Q: Which surface of the target, a DUF4440 domain-containing protein from Streptomyces, does this nanobody cover?

A: It lies across one face of a helix and reaches the neighboring strand and loops. The structures, and every effect on binding described here, come from computational prediction rather than laboratory measurement.

Q: Here is the target sequence: MTHSPTLPPAATPGEAPTVELAEAAWLEAMTAGPDPMRPLLHPECVVVHSPVGRIDGVDAFLEHTARMGRITEIEAFDVTVQRFDGVAIVSCLQEMHIVYIPDATPFVVQAAVTRVWVPDGDGWLLAHMQLARRQPPG

And here is the starting nanobody: QVQLQESGGGLVQAGGSLRLSCVASGRTEFISLMVWFRQAPGKERKFVAAIFKRTLLYAESVKGRFTISRDNAKNTVHLQMNSLKPEDTAVYYCHSRDFGRGGEYWGKGTQVTVSS

A model of the two together, with the target as the first chain:
Amino acid sequence: MTHSPTLPPAATPGEAPTVELAEAAWLEAMTAGPDPMRPLLHPECVVVHSPVGRIDGVDAFLEHTARMGRITEIEAFDVTVQRFDGVAIVSCLQEMHIVYIPDATPFVVQAAVTRVWVPDGDGWLLAHMQLARRQPPG
Amino acid sequence: QVQLQESGGGLVQAGGSLRLSCVASGRTEFISLMVWFRQAPGKERKFVAAIFKRTLLYAESVKGRFTISRDNAKNTVHLQMNSLKPEDTAVYYCHSRDFGRGGEYWGKGTQVTVSS
């Protein structure tokens, strides 16, 4: 492949030298919206969106996020990071607060999440994410 | 501009404890991420722990021994370090990022020395 990717220079992802910082950048970007999310995504990123029943590439995922509403708060907990040759796998529980467009209806998504990060220069790009709806114990 | 100032370093015996603090001052309203890094002589800086809002992240080598916490009223982040080992010897740096404007901020560092 001789042509350059269409991605902008990786100012934010290239400045996250550990996968833990990439995770923090991702959570911030989710509350900021699709434009800040795009530089964190590998061009071939795949999102397995189990509750929606879709397997999305980058563009489809970001269009869905833009139409869905605004994420007002997100917390990750029980975070585990596994490191293998050339890849990091983050597993966590996640609580995400959404205000849906246009009715401003509040909604809380409870999920178990896997995010797979790959190195890119001095930083990390998100290459794969799966969300599975969970029912908290109790 | 944001200024970060670490304190609480020192010399401690293996198995002991220290509590580091990092006070942020200046235009701190855009700072939601606070990070501890450490650097042993001649080595690269390595991630230790981060706090992002209520999300806590730890390097595997410090899980269960170190605890990061934040006092938003004082713009201060703490690193409680228990069960210290000689390999924890390093200069500990406080770090923050302004995700909106892309700025990076580093403290001057505080030395932690753990004797065997």

Numbering each chain sequentially, without an antibody scheme, how do they meet?

A: The binder's CDR2 loop spans helix and strand. Its Phe52 rests on target Ala24, Leu27 and Glu28, Lys53 pairs with target Glu28, and Arg54 pairs with target Glu73 and Glu75. Thr55 and Leu57, in the same loop, add packing. Elsewhere, binder Val35 and Phe37 cover target Leu21, while Phe99 in CDR3 lies against target Ala24, Ala25 and Glu28. This design is our first reference, meaning the best so far, against which a candidate is compared.

Q: What's the binding verdict on Lys53→Arg in the binder?

A: Unfavorable: predicted binding is weaker. This CDR2 lysine forms a salt bridge with target Glu28. Arginine keeps the positive charge but ends in a broader, flatter group, which may fit less well here. The candidate has no reliable placement on the target, so that is only an inference. Lysine stays.

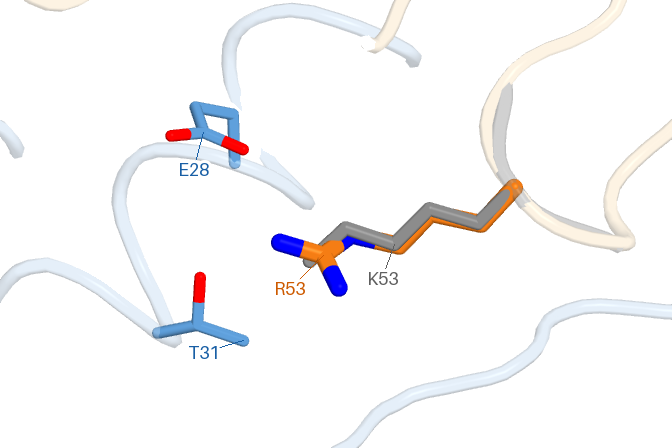
Lys53→Arg is laid onto the earlier design's pose, with the old side chain in gray, the new one in orange, and target Glu28 and Thr31 in blue. Only one of the repeated predictions is pictured each time, with dashes for its possible hydrogen bonds; only those that persist from model to model count as bonds in the text.

Q: Relative to the reference, is the Thr55→Asn candidate a tighter or a looser binder?

A: Much looser, by prediction. Thr55 in CDR2 nestles against target Leu27 and Ala76 and hydrogen-bonds to the Ala76 backbone. Asparagine can also form hydrogen bonds, but lacks threonine's compact pairing of a methyl and a hydroxyl group. No convincing complex emerges with it, which suggests that shape matters here alongside polarity. The swap is dropped.

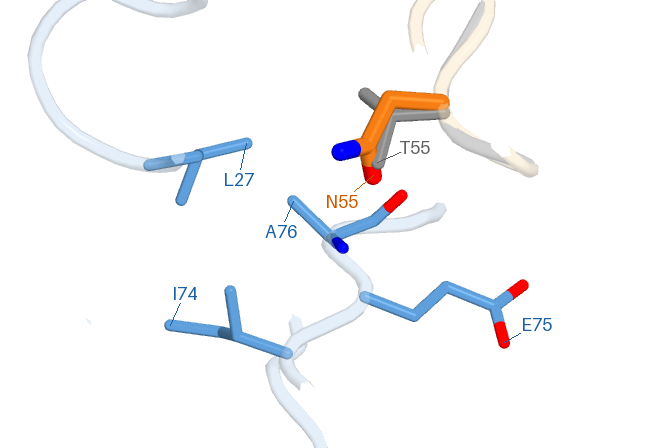
Thr55→Asn is overlaid on the earlier pose beside target Leu27, Ile74, Glu75 and Ala76.

Q: Is the Ala59→Ser candidate any worse or better at binding than the reference?

A: No, it is predicted to be about equivalent. Neither side chain at this CDR2 position keeps a steady hold on the target, so the added hydroxyl gains no lasting partner there. The binder shifts, and its Phe47 loses contact with target Thr18, with no clear net cost. Alanine is retained.

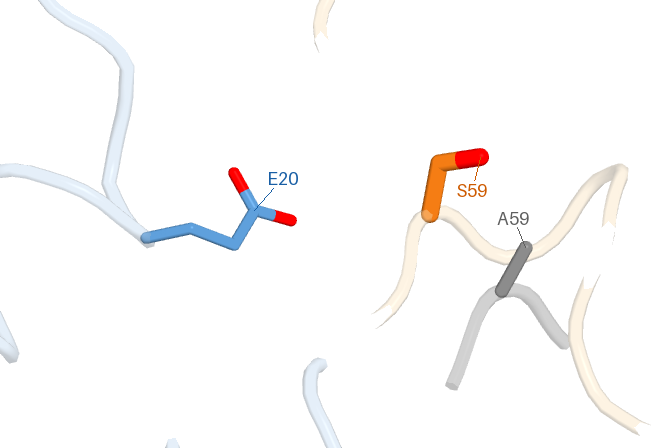
Ala59→Ser is shown with target Glu20.

Q: Would Glu104→Pro leave the nanobody binding any differently?

A: Yes, far more weakly in the prediction. Glu104 in CDR3 sits near target Glu15, so removing one of two neighboring negative charges might seem helpful. Yet the proline candidate cannot be placed with confidence. The glutamate may support the loop's shape, or proline may constrain the backbone unfavorably, but the contacts don't settle it. The reference stands.

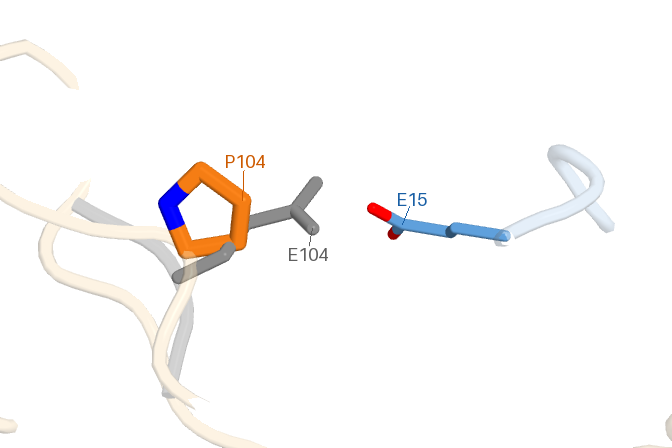
Glu104→Pro is shown with target Glu15.

Q: Does Ser32→Asn impair binding or improve it?

A: It improves predicted binding. In CDR1, both serine and asparagine only graze target Glu28. The binder's position shifts, and its Leu33 comes away from target Ala24. Asparagine's amide reaches farther and could donate a hydrogen bond to a carboxylate, but none appears in this candidate, so the contacts leave the gain unexplained. Asn32 is carried forward in the new reference.

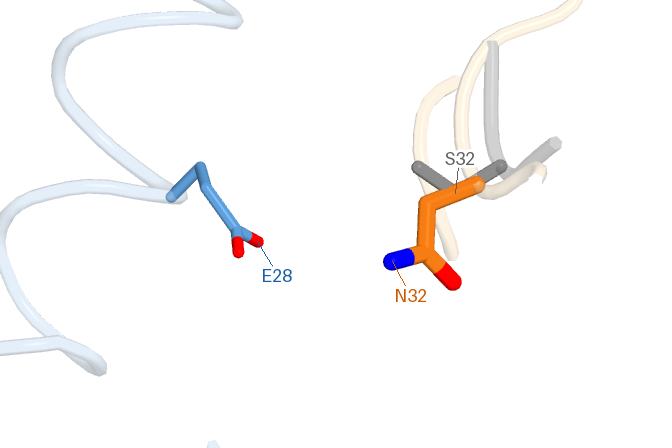
Ser32→Asn is shown with target Glu28.

Q: What's the verdict on Phe52→Glu?

A: Strongly unfavorable: computed binding is far weaker. The CDR2 ring covers target Ala24, Leu27 and Glu28 on the helix, whereas the glutamate candidate finds no dependable pose. Plausibly, the swap both removes a broad nonpolar surface and brings a negative charge up against target Glu28. It is not kept.

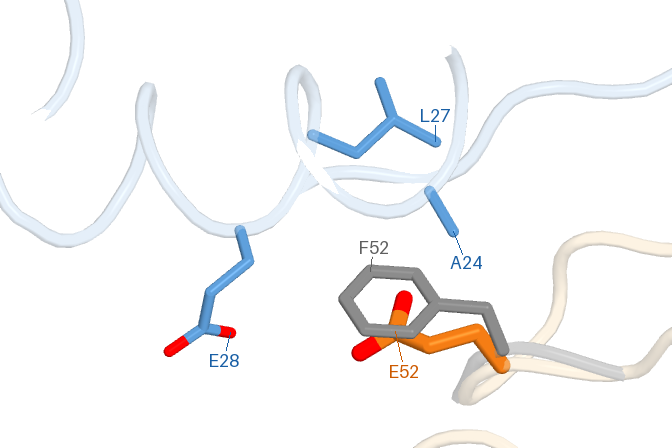
Phe52→Glu is overlaid on the earlier pose beside target Ala24, Leu27 and Glu28.

Q: Is the Arg97→Gln candidate tighter or looser than the reference?

A: Neither; expected affinity is about the same. Arg97 in CDR3 forms a salt bridge with target Glu15 in the starting design, but in the current reference it merely brushes target Leu21. Glutamine makes similarly faint contact with target Leu21 and Ala11. The positive charge therefore seems dispensable, at least when a fairly long polar side chain replaces it. Arginine stays.

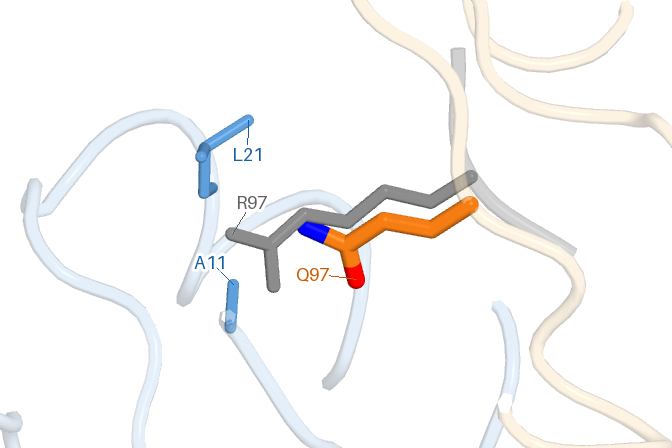
Arg97→Gln is shown with target Ala11 and Leu21.

Q: Is the Thr55→Tyr candidate worse or better at binding the target?

A: It is predicted to be far worse. Threonine still sits against target Leu27 and Ala76, bonded to the latter's backbone, and with tyrosine no trustworthy arrangement emerges. Tyrosine has a hydroxyl too, but carries it at the far end of a large ring. Together with the asparagine result, this suggests a close fit that needs a small side chain with its hydroxyl near the backbone. Threonine remains.

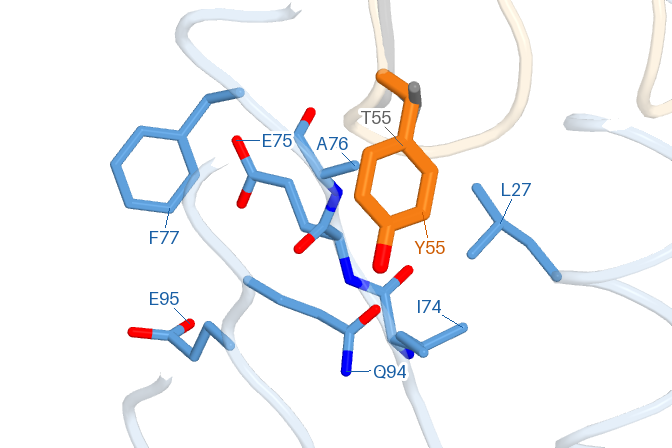
Thr55→Tyr is overlaid on the earlier pose among target residues including Leu27, Ile74, Ala76 and Phe77.

Q: Would Phe52→Lys make any difference to binding?

A: Yes, modelled binding is weaker. Lysine keeps the contact with target Glu28 but gives up the ring's packing against Ala24 and Leu27. The binder shifts, and although its Leu33 regains target Ala24, the salt bridges from binder Lys53 to target Glu28 and from binder Arg54 to target Glu73 are lost. Lysine costs less than glutamate does, as might be expected near an acidic residue, but neither charge seems to replace nonpolar coverage of the helix. The reference is unchanged.

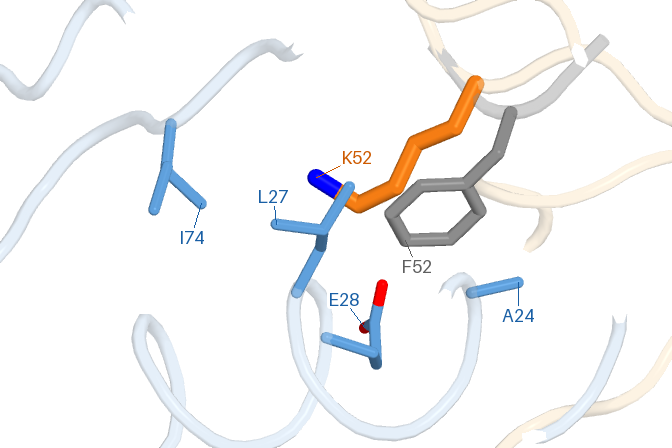
Phe52→Lys is shown with target Ala24, Leu27, Glu28 and Ile74.

Q: Does Arg97→Ser impair binding or help it?

A: Predicted binding is severely impaired. Arginine only skims target Leu21, yet the serine candidate has no reliable binding mode. So slight a contact cannot account for the loss. Since glutamine is tolerated, serine may be too short to support the surrounding CDR3 structure. The swap is set aside.

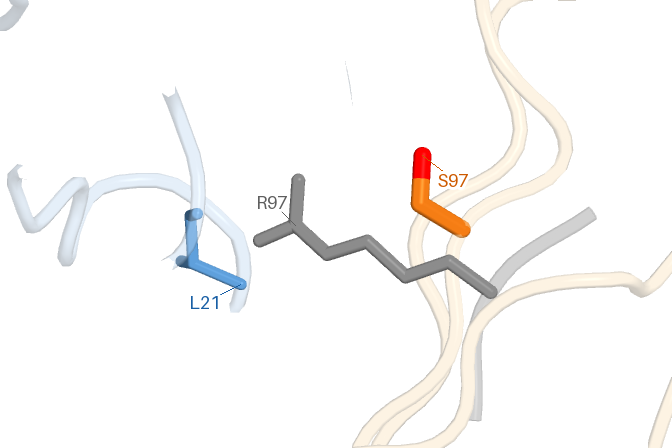
Arg97→Ser is shown with target Leu21.

Q: What's the binding verdict on Phe52→Trp?

A: Favorable: stronger binding is predicted. Tryptophan preserves the packing against target Ala24, Leu27 and Glu28, extends to Ile74 on the strand, and hydrogen-bonds to Glu28. Binder Asn32 now hydrogen-bonds to that glutamate too. In exchange, binder Lys53 loses its salt bridge to it, and binder Phe47 leaves target Thr18. The indole seems to suit this mixed patch, supplying the aromatic surface that both charged swaps lack, plus a hydrogen-bond donor. Trp52 joins Asn32 in the reference.

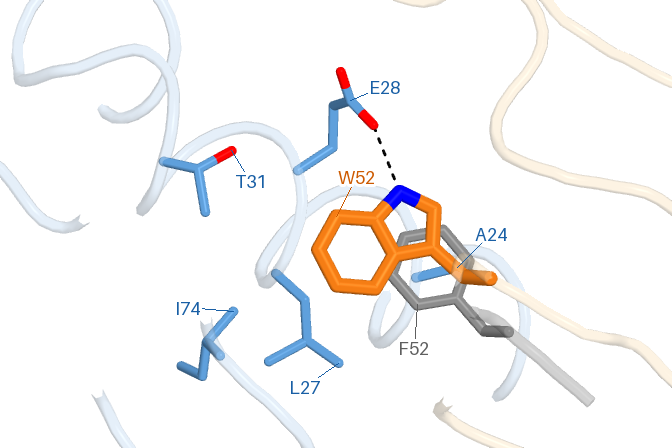
Phe52→Trp is shown with target Ala24, Leu27, Glu28, Thr31 and Ile74.

Q: Against this reference, is a Lys53→Arg candidate tighter or looser?

A: Neither; computed affinity roughly matches. Lysine now makes only glancing contact with target Thr31. Arginine packs against Thr31, hydrogen-bonds to it and to the backbone of target Thr72, and forms a salt bridge with target Glu73. The pose shifts, adding packing between binder Trp52 and target Thr31, and between binder Arg54 and target Glu73.

Those additions bring no clear gain, perhaps because ordering a flexible, charged side chain and stripping away its water has a cost. The same swap is unfavorable in the starting design, possibly because lysine there has a salt bridge to lose. Lysine is kept.

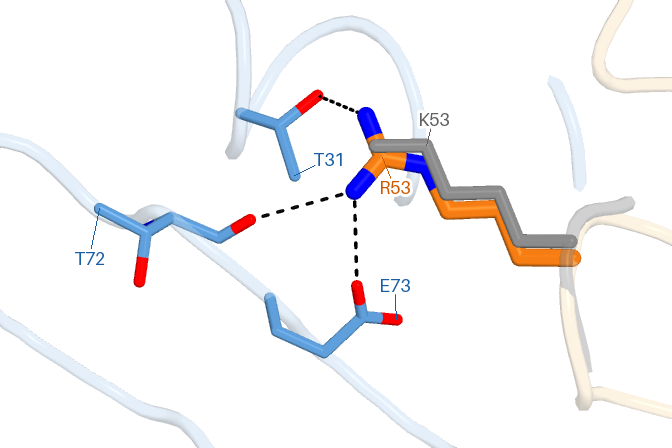
Lys53→Arg is shown with target Thr31, Thr72 and Glu73.

Q: Is the Glu104→His candidate a worse or a better binder than the reference?

A: Far worse, according to the prediction. The glutamate has no persistent target contact in this reference, and the histidine candidate cannot be positioned with any certainty, so the contacts offer no explanation. Histidine lacks proline's backbone constraint, which points toward something glutamate itself provides, perhaps within the binder. It stays.

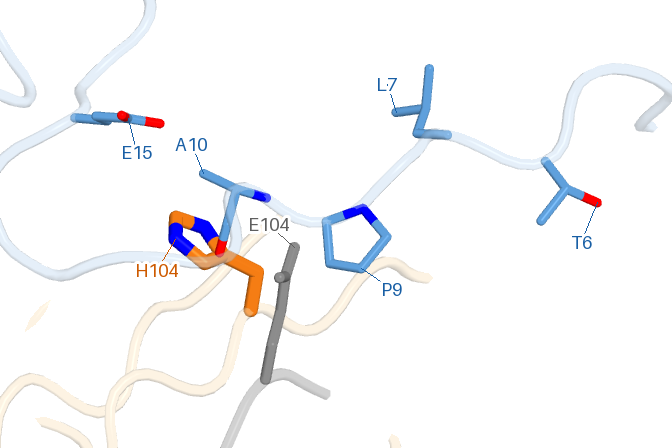
Glu104→His is shown with target Thr6, Leu7, Pro9, Ala10 and Glu15.

Q: Would Leu57→Tyr leave the nanobody binding any differently?

A: Yes, it is expected to bind more strongly. Leucine in CDR2 lies against target Glu20 and Val79. Tyrosine keeps both contacts and adds target Glu23, while binder Leu33 settles against target Leu21. A longer, flat side chain with a polar tip plausibly suits this site, covering the glutamates' carbon chains while remaining compatible with their charged ends. Tyr57 is carried into the reference.

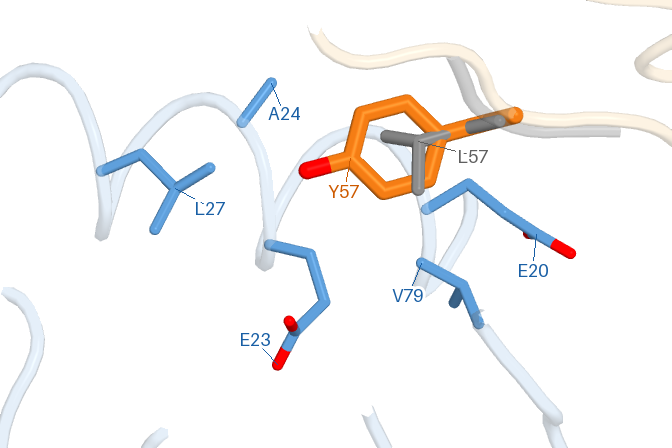
Leu57→Tyr is shown with target Glu20, Glu23, Ala24, Leu27 and Val79.

Q: Does Arg97→Leu impair or improve binding?

A: It sharply impairs modelled binding. Arginine has no stable target contact in this reference, yet with leucine no credible complex forms, so the cause may be indirect. With glutamine tolerated and serine not, the position appears to need both length and polarity, and leucine has no polar group to offer. Arginine is retained.

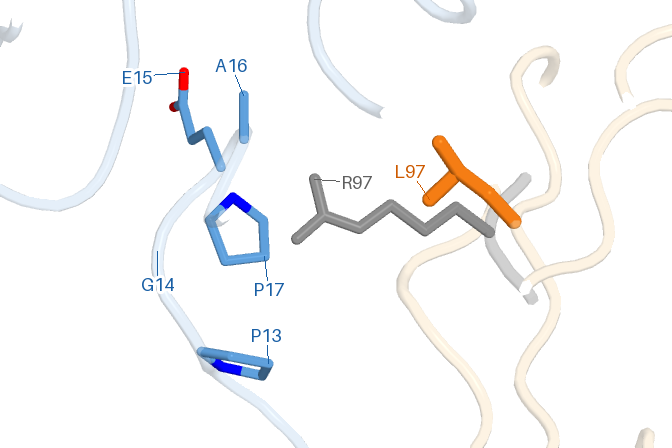
Arg97→Leu is overlaid on the earlier pose beside target Pro13, Gly14, Glu15, Ala16 and Pro17.

Q: What's the verdict on Glu104→Trp?

A: Very unfavorable: predicted binding is much weaker. Glutamate here just brushes target Ala11 and Thr12, and the tryptophan candidate's placement is unreliable. Bulk could contribute, but proline, histidine and tryptophan differ widely and all remove the negative charge. A role for glutamate in organizing CDR3 would fit all three, though the contacts do not demonstrate one. The swap is dropped.

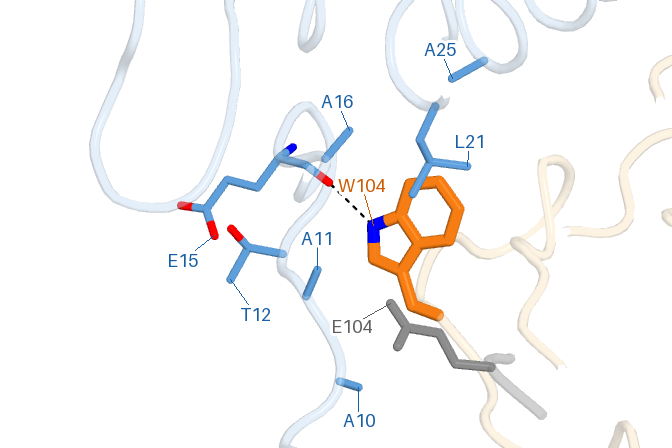
Glu104→Trp is shown with target residues including Ala10, Ala11, Thr12, Glu15 and Leu21.

Q: Which design comes out best overall?

A: The one carrying Ser32→Asn + Phe52→Trp + Leu57→Tyr. It is predicted to bind far better than the start, and its interface is modelled with confidence.

Its sequence is: QVQLQESGGGLVQAGGSLRLSCVASGRTEFINLMVWFRQAPGKERKFVAAIWKRTLYYAESVKGRFTISRDNAKNTVHLQMNSLKPEDTAVYYCHSRDFGRGGEYWGKGTQVTVSS

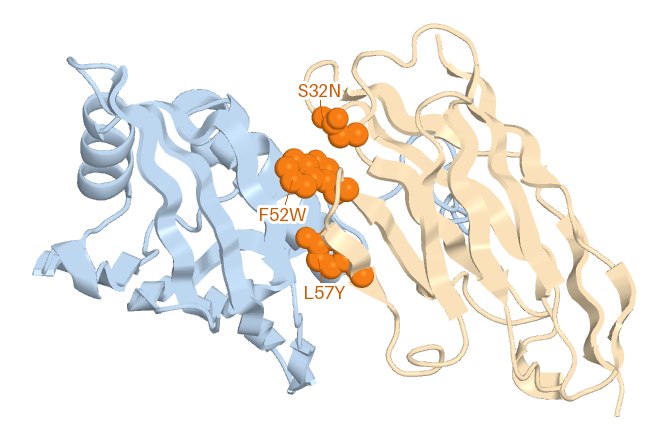
The whole final complex shows the target in pale blue and the binder in pale orange, with binder Asn32, Trp52 and Tyr57 as orange spheres.

Q: What does this target want from a binder?

A: The predictions favor broad aromatic side chains bearing a polar group over the helix: binder Trp52 against target Ala24, Leu27, Glu28 and nearby Ile74, and binder Tyr57 against target Glu20, Glu23 and nearby Val79. They also favor asparagine at binder position 32, which ends up hydrogen-bonded to target Glu28, and compact threonine at 55, bonded to the backbone of target Ala76.

Other contacts carry the modelled interface, though no swap tests them. Binder Leu33, Val35 and Phe37 give target Leu21 a nonpolar cover, binder Phe47 and Phe99 add rings along the helix, and binder Arg54 supplies a positive charge for target Glu73 and Glu75. Binder Lys63 and Trp106 hydrogen-bond to the target backbone at Val79 and Ala10, respectively.

In the binder, the predictions argue against a charge at 52, a larger side chain at 55, and a short or nonpolar one at 97, where arginine or glutamine serves. They also favor keeping Glu104, which, like Arg97, hardly meets the target and yet can be costly to replace.